Substitutions in a nanobody directed at a DUF3077 protein

The target is a DUF3077 domain-containing protein from Pseudomonadaceae, and the sequence used may be just one domain of it. The binder is a 121-residue nanobody (VHH), numbered sequentially along the chain rather than by an antibody convention.

Target sequence: MQSEAGQAVSDSGTENGFTPLRHDEPHCVIGYLSSASAPDLYDEATLRQSALLGVLCALSSAPASNELSPSSLQCCIQAIRILSEDAAALYAGAWQALQAERH

Starting nanobody: QVQLVESGGGLVQAGGSLRLSCTASGYKPDIKIEAWYRQAPGKERELVAAIFDDGIPNYADSVKGRFTISRDNTKNTVSLQMDSLKPEDTAVYYCNAYARKKYSGGSEKFWGQGTQVTVSS

Modelled complex:
Amino acid sequence: MQSEAGQAVSDSGTENGFTPLRHDEPHCVIGYLSSASAPDLYDEATLRQSALLGVLCALSSAPASNELSPSSLQCCIQAIRILSEDAAALYAGAWQALQAERH
Amino acid sequence: QVQLVESGGGLVQAGGSLRLSCTASGYKPDIKIEAWYRQAPGKERELVAAIFDDGIPNYADSVKGRFTISRDNTKNTVSLQMDSLKPEDTAVYYCNAYARKKYSGGSEKFWGQGTQVTVSS
Repeated sequence: MQSEAGQAVSDSGTENGFTPLRHDEPHCVIGYLSSASAPDLYDEATLRQSALLGVLCALSSAPASNELSPSSLQCCIQAIRILSEDAAALYAGAWQALQAERH
Repeated sequence: QVQLVESGGGLVQAGGSLRLSCTASGYKPDIKIEAWYRQAPGKERELVAAIFDDGIPNYADSVKGRFTISRDNTKNTVSLQMDSLKPEDTAVYYCNAYARKKYSGGSEKFWGQGTQVTVSS
């Protein structure tokens, strides 16, 4: 019989220490650990911002954008939307983590 | 062993200005975030301003337009320029920094001892 250290379950909109990435989505399954530090949240945001800029840079190359099918272009637009929204939410999370900092 | 030392606090009349400085001394970690907090008597500590390692500043709504956070990387110093001071800005101001832990992941926090700012009416 194995013994397991006690588990705390959070009920205040966070399950097992989970914070939904977008609070306005009722079933958001993407999020971050509620204990995540401001620097970690900031790093995740900047990674997504860098990826977004990379996609935009590739698309602004005229030959590449002219060669995309309509469905491929829509996928790129969706990636831009996802990365942009996720980065914004993670930046906000970093600020909130700083605001929650205690003595 | 990083130590954060605040300076620049004092007594000033409403409408005046002060510039706070926070200097990191000792071992120089990879600092990601530097921030100023304040705590007025009988109130909880509140975030005032933060600056990330890319230089982007953020401010609490109560100080936007009056306070400016800036970093001098050559001196490992973060400053908070406080203009148009009001009596409600009276508080102990604390410097805070987050540094990246090299081997374990995550971050380590450092706090200064605080510097008193008093704004008289």

The site spans two stretches of the target. One comprises loop residue Ser37 and helical Ala38, Pro39, Asp40, Tyr42 and Asp43. The other comprises helical Trp95, Leu98 and Gln99, followed by Glu101, Arg102 and His103 in the terminal loop. All structures and outcomes here come from computation, not from experiment. Every substitution is in the nanobody, and each variant is built on and compared with the incumbent, the best design so far.

1. p.Tyr59Leu + p.Tyr98Asn appears inconsequential for predicted binding. CDR2 position 59 only grazes target Trp95 with either residue. In CDR3, Asn98 keeps the tyrosine's contact with target Pro39 but gives up target Leu98 and a hydrogen bond to target Glu101. New contacts may compensate: binder Lys32 meets target Pro39, and the binder Gly106 backbone bonds to target Asp40. The starting design remains the incumbent.

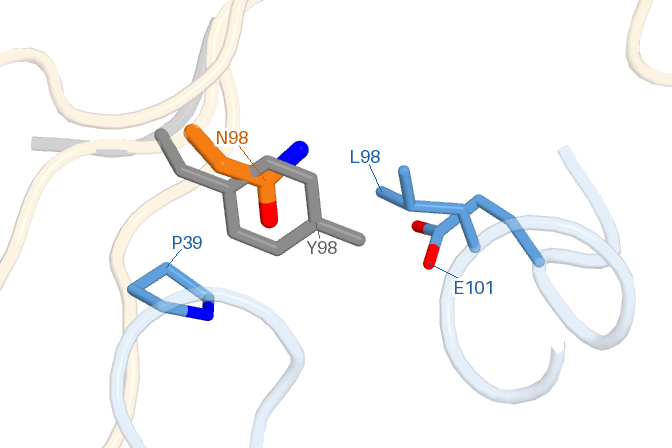
Close-up of p.Tyr98Asn, with the old side chain in gray, the new one in orange and target Pro39, Leu98 and Glu101 in blue. These views use one predicted model apiece and draw its polar contacts as dashes; the text follows the consensus of the predictions, so the two can differ.

2. The p.Asp54Glu + p.Asn58Ile mutation is predicted to compromise affinity for the target. In CDR2, Asp54 hydrogen-bonds to target Tyr42, whereas the longer Glu54 hardly reaches a contact with it. Ile58 lies against target Trp95, as the asparagine does. The extra methylene at 54 may misplace the carboxylate, but either substitution could be responsible, and both are dropped.

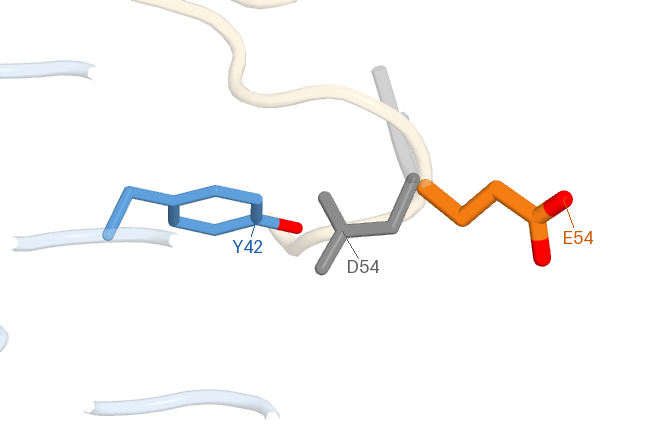
Close-up of p.Asp54Glu with target Tyr42.

3. The modelled outcome of p.Phe52Ile + p.Asn58Phe for target engagement is essentially no change. Ile52 retains the CDR2 contact with target Tyr42, while Phe58 extends from target Trp95 to target Tyr42 and Tyr91. The binder loses the Asp54 hydrogen bond and the Ser107 contact with target Pro39, so gains and losses may cancel. The incumbent stays.

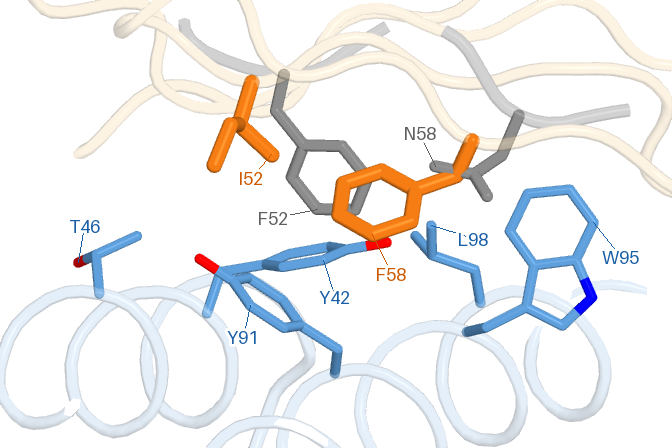
Close-up of p.Asn58Phe + p.Phe52Ile with target Tyr42, Thr46, Tyr91, Trp95 and Leu98.

4. The p.Tyr59Gly variant is expected to bind about as well as the incumbent. Position 59 stays marginal to target Trp95 even without a side chain, which suggests that the ring contributes little. The hydrogen bond from binder Asp54 to target Tyr42 disappears, and binder Tyr37 gains contact with target Leu98, at no net cost. Tyr59 is kept.

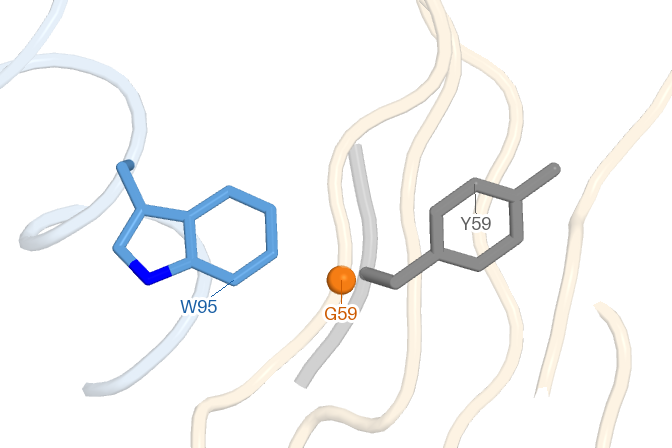
Close-up of p.Tyr59Gly with target Trp95.

5. p.Asp54Thr + p.Gly106Asn appears neutral for computed binding. Thr54 preserves the hydrogen bond to target Tyr42, so a short, uncharged polar group seems able to replace the carboxylate. CDR3 position 106 has no stable contact before or after. Neither substitution is adopted.

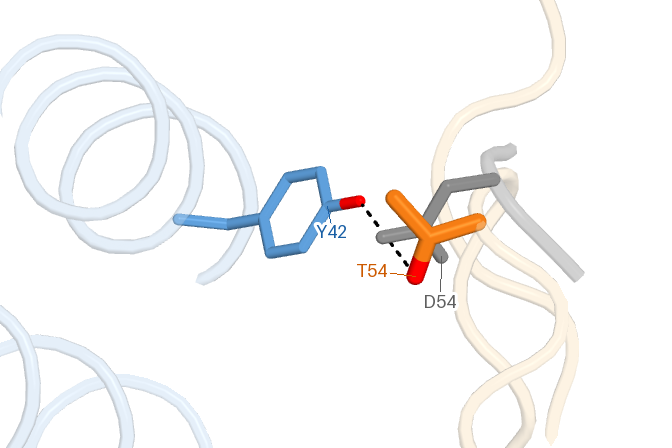
Close-up of p.Asp54Thr with target Tyr42.

6. The p.Ile33Met + p.Ala50Leu mutation weakens predicted affinity. Ile33 in CDR1 bridges both stretches of the site, touching target Ala38, Pro39 and Leu98, but Met33 retains only Leu98. In CDR2, Leu50 adds target Leu98 to the alanine's contact with target Trp95, while binder Ser107 and Trp111 lose contacts. Loss of the branched isoleucine's fit is a plausible cause, though crowding by Leu50 is also possible. The pair is discarded.

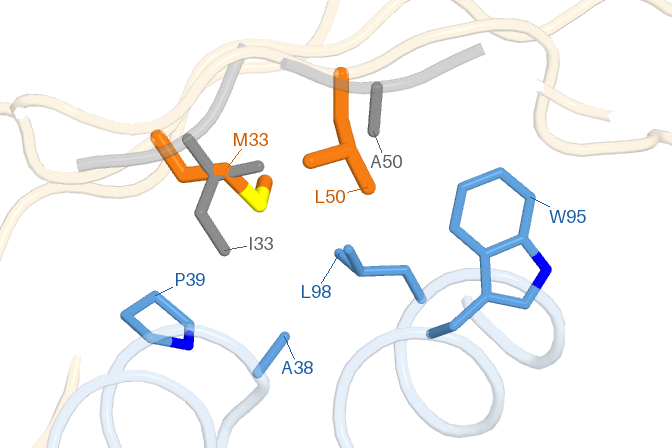
Close-up of p.Ile33Met + p.Ala50Leu with target Ala38, Pro39, Trp95 and Leu98.

7. For p.Tyr59Phe + p.Gly106Asn, the computed outcome is little change in engagement. Phe59 merely brushes target Trp95, and Asn106 again finds no lasting partner. Binder Ser107 slips off target Pro39 without evident penalty. The incumbent is unchanged.

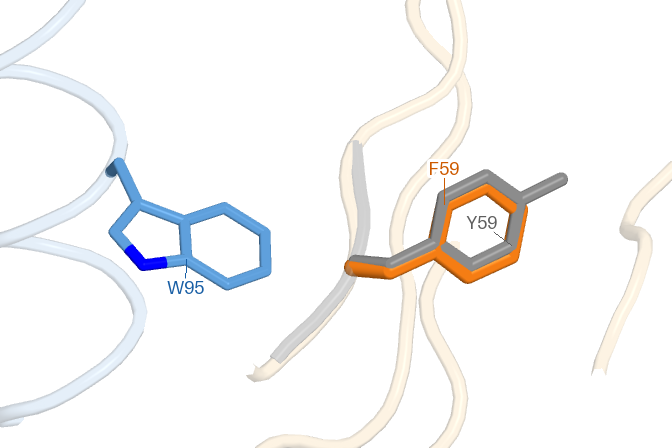
Close-up of p.Tyr59Phe with target Trp95, the old binder being laid onto the new pose.

8. The p.Tyr98Trp + p.Lys101Arg variant is a better predicted binder than the incumbent. Tyr98 contacts target Pro39 and Leu98 and hydrogen-bonds to target Glu101. Trp98 gives up that bond and the leucine contact, and instead spreads across target Ser37, Pro39 and Glu101. CDR3 position 101 has no steady contact as lysine or arginine. The broad indole face, well suited to covering a proline ring, is the likelier cause, although it is not tested alone. This variant becomes the incumbent.

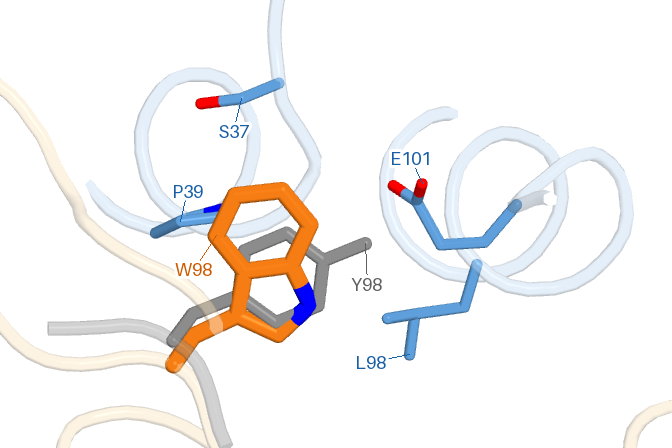
Close-up of p.Tyr98Trp with target Ser37, Pro39, Leu98 and Glu101.

9. p.Asp54Arg + p.Trp98Leu appears detrimental to modelled binding. Arg54 lies along target Tyr42 and Thr46 and makes a backbone hydrogen bond with Tyr42. The binder's new Leu98 touches target Pro39 and Leu98 but leaves target Ser37 and Glu101. The arginine's added contacts may fail to repay the loss of the indole, or the long cation may itself be unsuitable. Neither is retained.

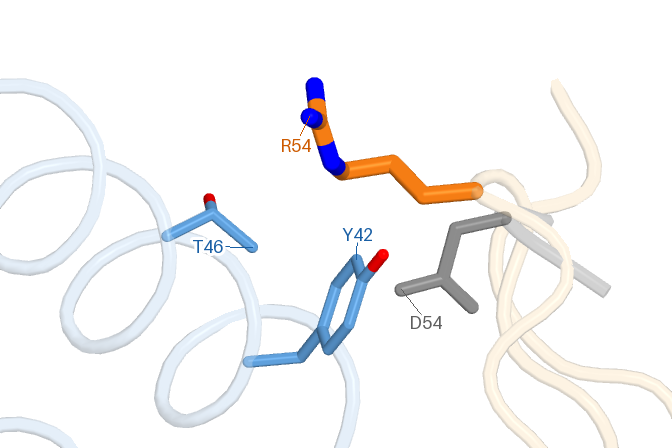
Close-up of p.Asp54Arg with target Tyr42 and Thr46.

10. The p.Tyr59Ile mutation spares predicted affinity. Like leucine, glycine and phenylalanine, isoleucine here only skims target Trp95, so the position seems too peripheral for its chemistry to matter. A new contact between binder Phe52 and target Ala94 brings no clear gain, and the incumbent stands.

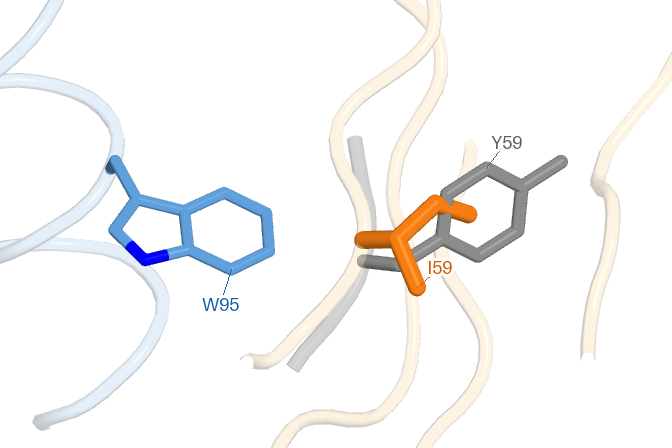
Close-up of p.Tyr59Ile with target Trp95.

11. The expected outcome of p.Lys109Asn is about the same engagement. Lys109 in CDR3 rests against target Glu101 and forms a salt bridge with it, which Asn109 replaces with a hydrogen bond. A neutral polar partner seems sufficient, perhaps because water screens charges at this terminal loop. Lys109 stays.

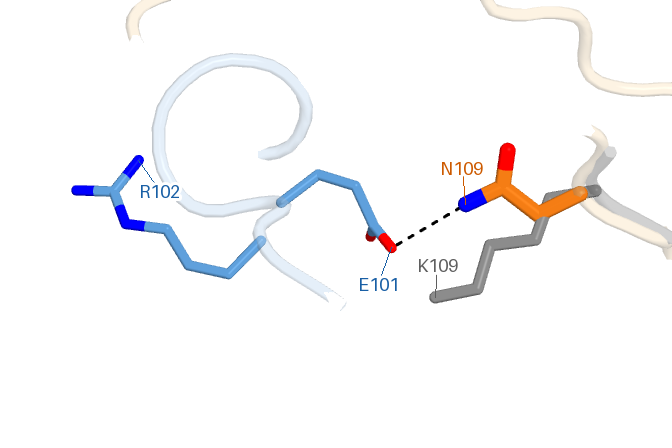
Close-up of p.Lys109Asn with target Glu101 and Arg102.

12. The p.Ser107Tyr variant is predicted to bind better than the incumbent. Ser107 in CDR3 touches only target Pro39. Tyr107 covers target Pro39, Asp40 and Asp43 and hydrogen-bonds to Asp43. Binder Lys32 also gains target Pro39, while binder Asp53 loses a hydrogen bond to target Tyr42. The gain belongs to this one substitution and probably reflects a larger side chain covering more of the helix. Tyr107 is carried forward in the new incumbent.

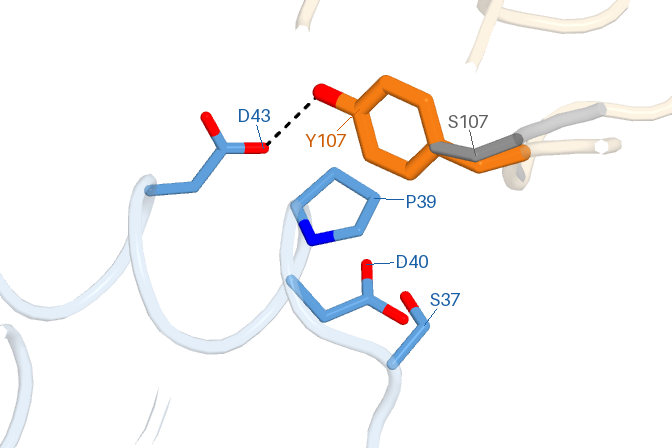
Close-up of p.Ser107Tyr with target Ser37, Pro39, Asp40 and Asp43.

13. p.Tyr103Arg + p.Tyr107Leu appears to make little difference to predicted binding. CDR3 position 103 has no persistent contact either way. Leu107 keeps target Pro39 but abandons both aspartates. Binder Arg100 gains a salt bridge with target Asp40, while binder Asp53 comes close to the like charge of target Asp43. Nonpolar bulk on the proline may be enough, possibly helped by the salt bridge. The incumbent is retained.

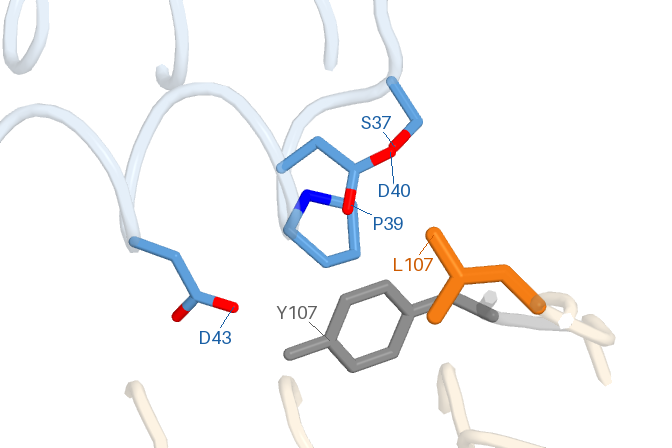
Close-up of p.Tyr107Leu with target Ser37, Pro39, Asp40 and Asp43.

14. The p.Tyr107Asn + p.Lys109His mutation lowers computed affinity. Asn107 still touches target Pro39 and hydrogen-bonds to target Ser37 and Asp40, but loses target Asp43. His109 stays against target Glu101 without the salt bridge, and binder Lys32 leaves target Pro39. Since that bridge is dispensable in variant 11, the small polar residue at 107 is the stronger suspect, though histidine is not cleared. Both are rejected.

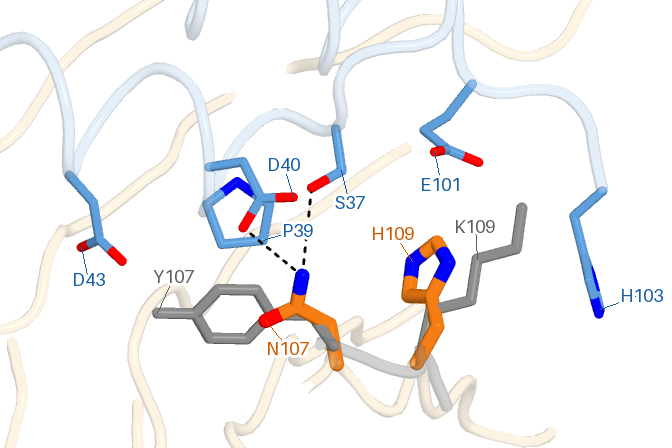
Close-up of p.Tyr107Asn + p.Lys109His with target Ser37, Pro39, Asp40, Asp43, Glu101 and His103.

15. The modelled outcome of p.Ile33Tyr is a loss of engagement. Like methionine, tyrosine keeps target Leu98 but loses target Ala38 and Pro39. A new hydrogen bond from binder Lys109 to the backbone of target Arg102 does not make up for this, nor does contact between binder Trp111 and target Glu101. This nonpolar spot seems to suit a compact, branched side chain, and Ile33 is kept.

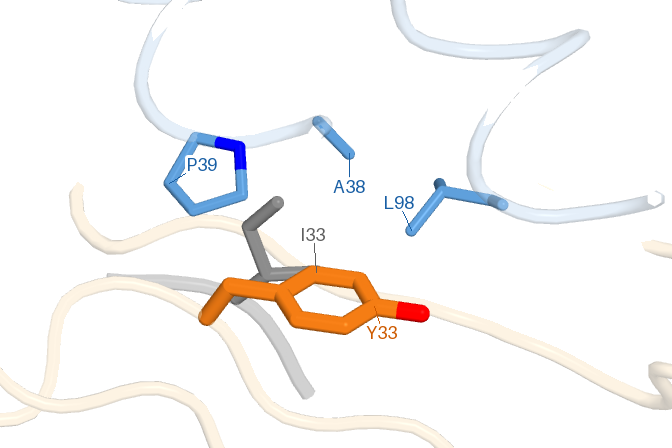
Close-up of p.Ile33Tyr with target Ala38, Pro39 and Leu98.

16. The p.Trp98Val variant is a worse predicted binder than the incumbent. Trp98 here lies on target Ser37 and Pro39, whereas valine scarcely reaches the proline. Binder Tyr107 picks up target Ser37 and switches its hydrogen bond from target Asp43 to Asp40. This single substitution shows that the tryptophan matters in the model, probably through its reach and flat surface, and it remains.

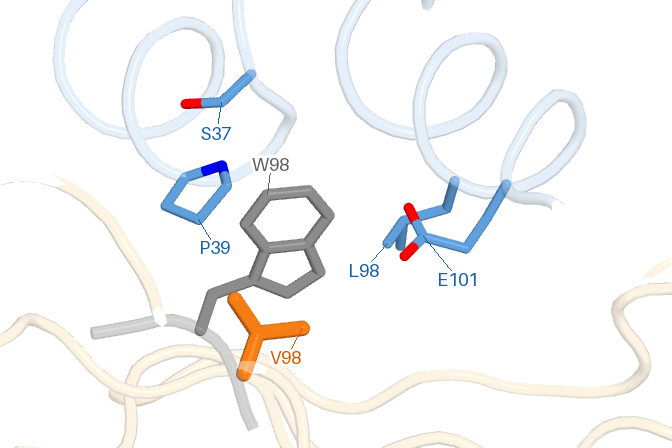
Close-up of p.Trp98Val with target Ser37, Pro39, Leu98 and Glu101.

17. p.Tyr107Phe appears inconsequential for computed binding. Phe107 stays on target Pro39 and Asp40 but loses the contact and hydrogen bond with target Asp43. The hydroxyl is therefore apparently dispensable, pointing to nonpolar surface as the tyrosine's main contribution. The incumbent keeps Tyr107.

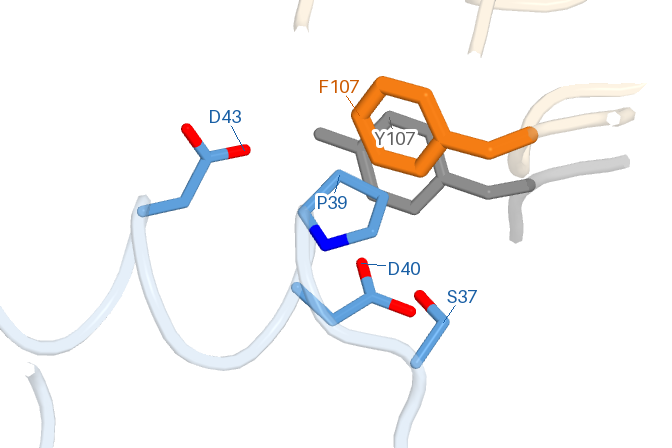
Close-up of p.Tyr107Phe with target Ser37, Pro39, Asp40 and Asp43.

18. The p.Ile31Pro + p.Ile56Asn mutation boosts predicted affinity. CDR1 position 31 has no steady target contact, and CDR2 position 56 only grazes target Tyr42, both before and after. The contacts do not explain the gain. Proline might stiffen CDR1, and asparagine might suit the CDR2 turn, but both ideas are conjecture and neither substitution is isolated. The pair enters the incumbent.

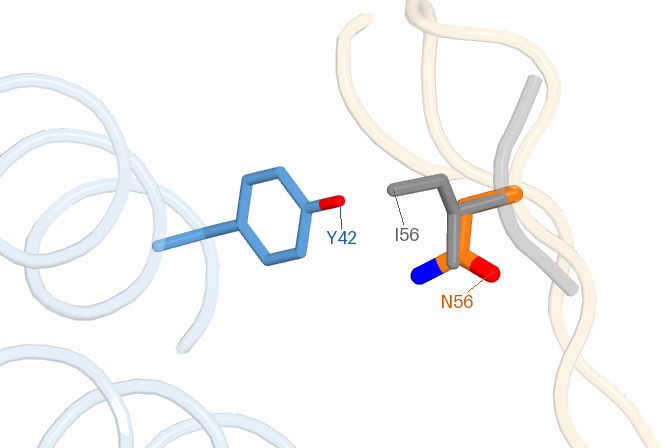
Close-up of p.Ile56Asn with target Tyr42.

19. The computed outcome of p.Phe52Val + p.Tyr107Leu is weaker engagement. Phe52 spans target Tyr42 and Leu98, but Val52 reaches only Tyr42, and binder Asp54 loses its contact and hydrogen bond with that tyrosine. Leu107 again holds only target Pro39. Because Leu107 is tolerated in variant 13, the small valine is the likelier cause, although the background and the accompanying substitution differ. The incumbent stands.

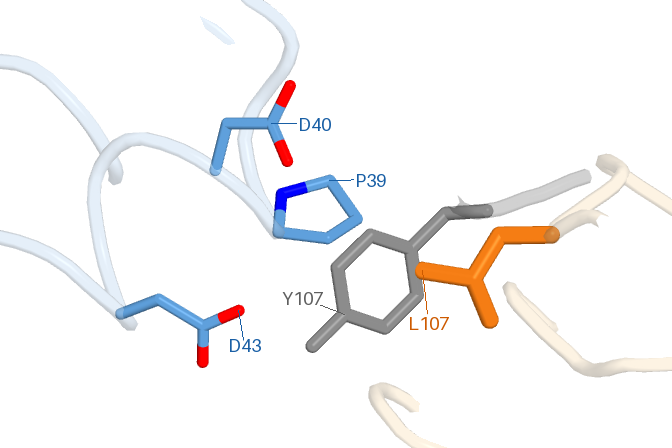
Close-up of p.Tyr107Leu with target Pro39, Asp40 and Asp43.

The best design overall is variant 18, which carries p.Ile31Pro + p.Ile56Asn + p.Tyr98Trp + p.Lys101Arg + p.Ser107Tyr. It is predicted to bind far better than the starting nanobody, with moderate confidence in the modelled interface.

Final nanobody: QVQLVESGGGLVQAGGSLRLSCTASGYKPDPKIEAWYRQAPGKERELVAAIFDDGNPNYADSVKGRFTISRDNTKNTVSLQMDSLKPEDTAVYYCNAWARRKYSGGYEKFWGQGTQVTVSS

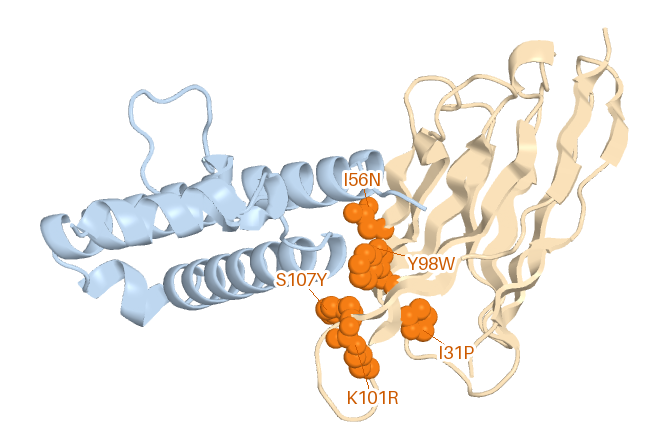
The whole final complex, with the target in pale blue, the binder in pale orange and the side chains that differ from the start as orange spheres.

For this target, the predictions favor close nonpolar coverage of its Pro39 and neighboring residues. On the binder, that means compact, branched Ile33 bridging to target Leu98, a broad tryptophan at 98, and a bulky residue at 107, where tyrosine and phenylalanine do equally well and leucine is tolerated in one of two pairings. Beside target Tyr42, they favor a sizeable hydrophobe at binder position 52 and a short polar residue at 54. Binder Pro31 and Asn56 are favored as a pair, for unclear reasons.

The rest of the modelled interface is not probed by substitution: binder Lys32 pairs with target Asp43, and framework Tyr37, Arg45, Leu47 and Trp111 hold the target's C-terminal stretch from Trp95 to His103. Binder position 59 is permissive, and asparagine can replace the charge at 109.

The predictions disfavor tyrosine at binder position 33 and valine at 98. With less certainty, because they come in pairs, they also argue against methionine at 33, valine at 52, long charged residues at 54, leucine at 98 and asparagine at 107. Overall, they favor keeping well-fitted nonpolar surface over trading it for extra hydrogen bonds.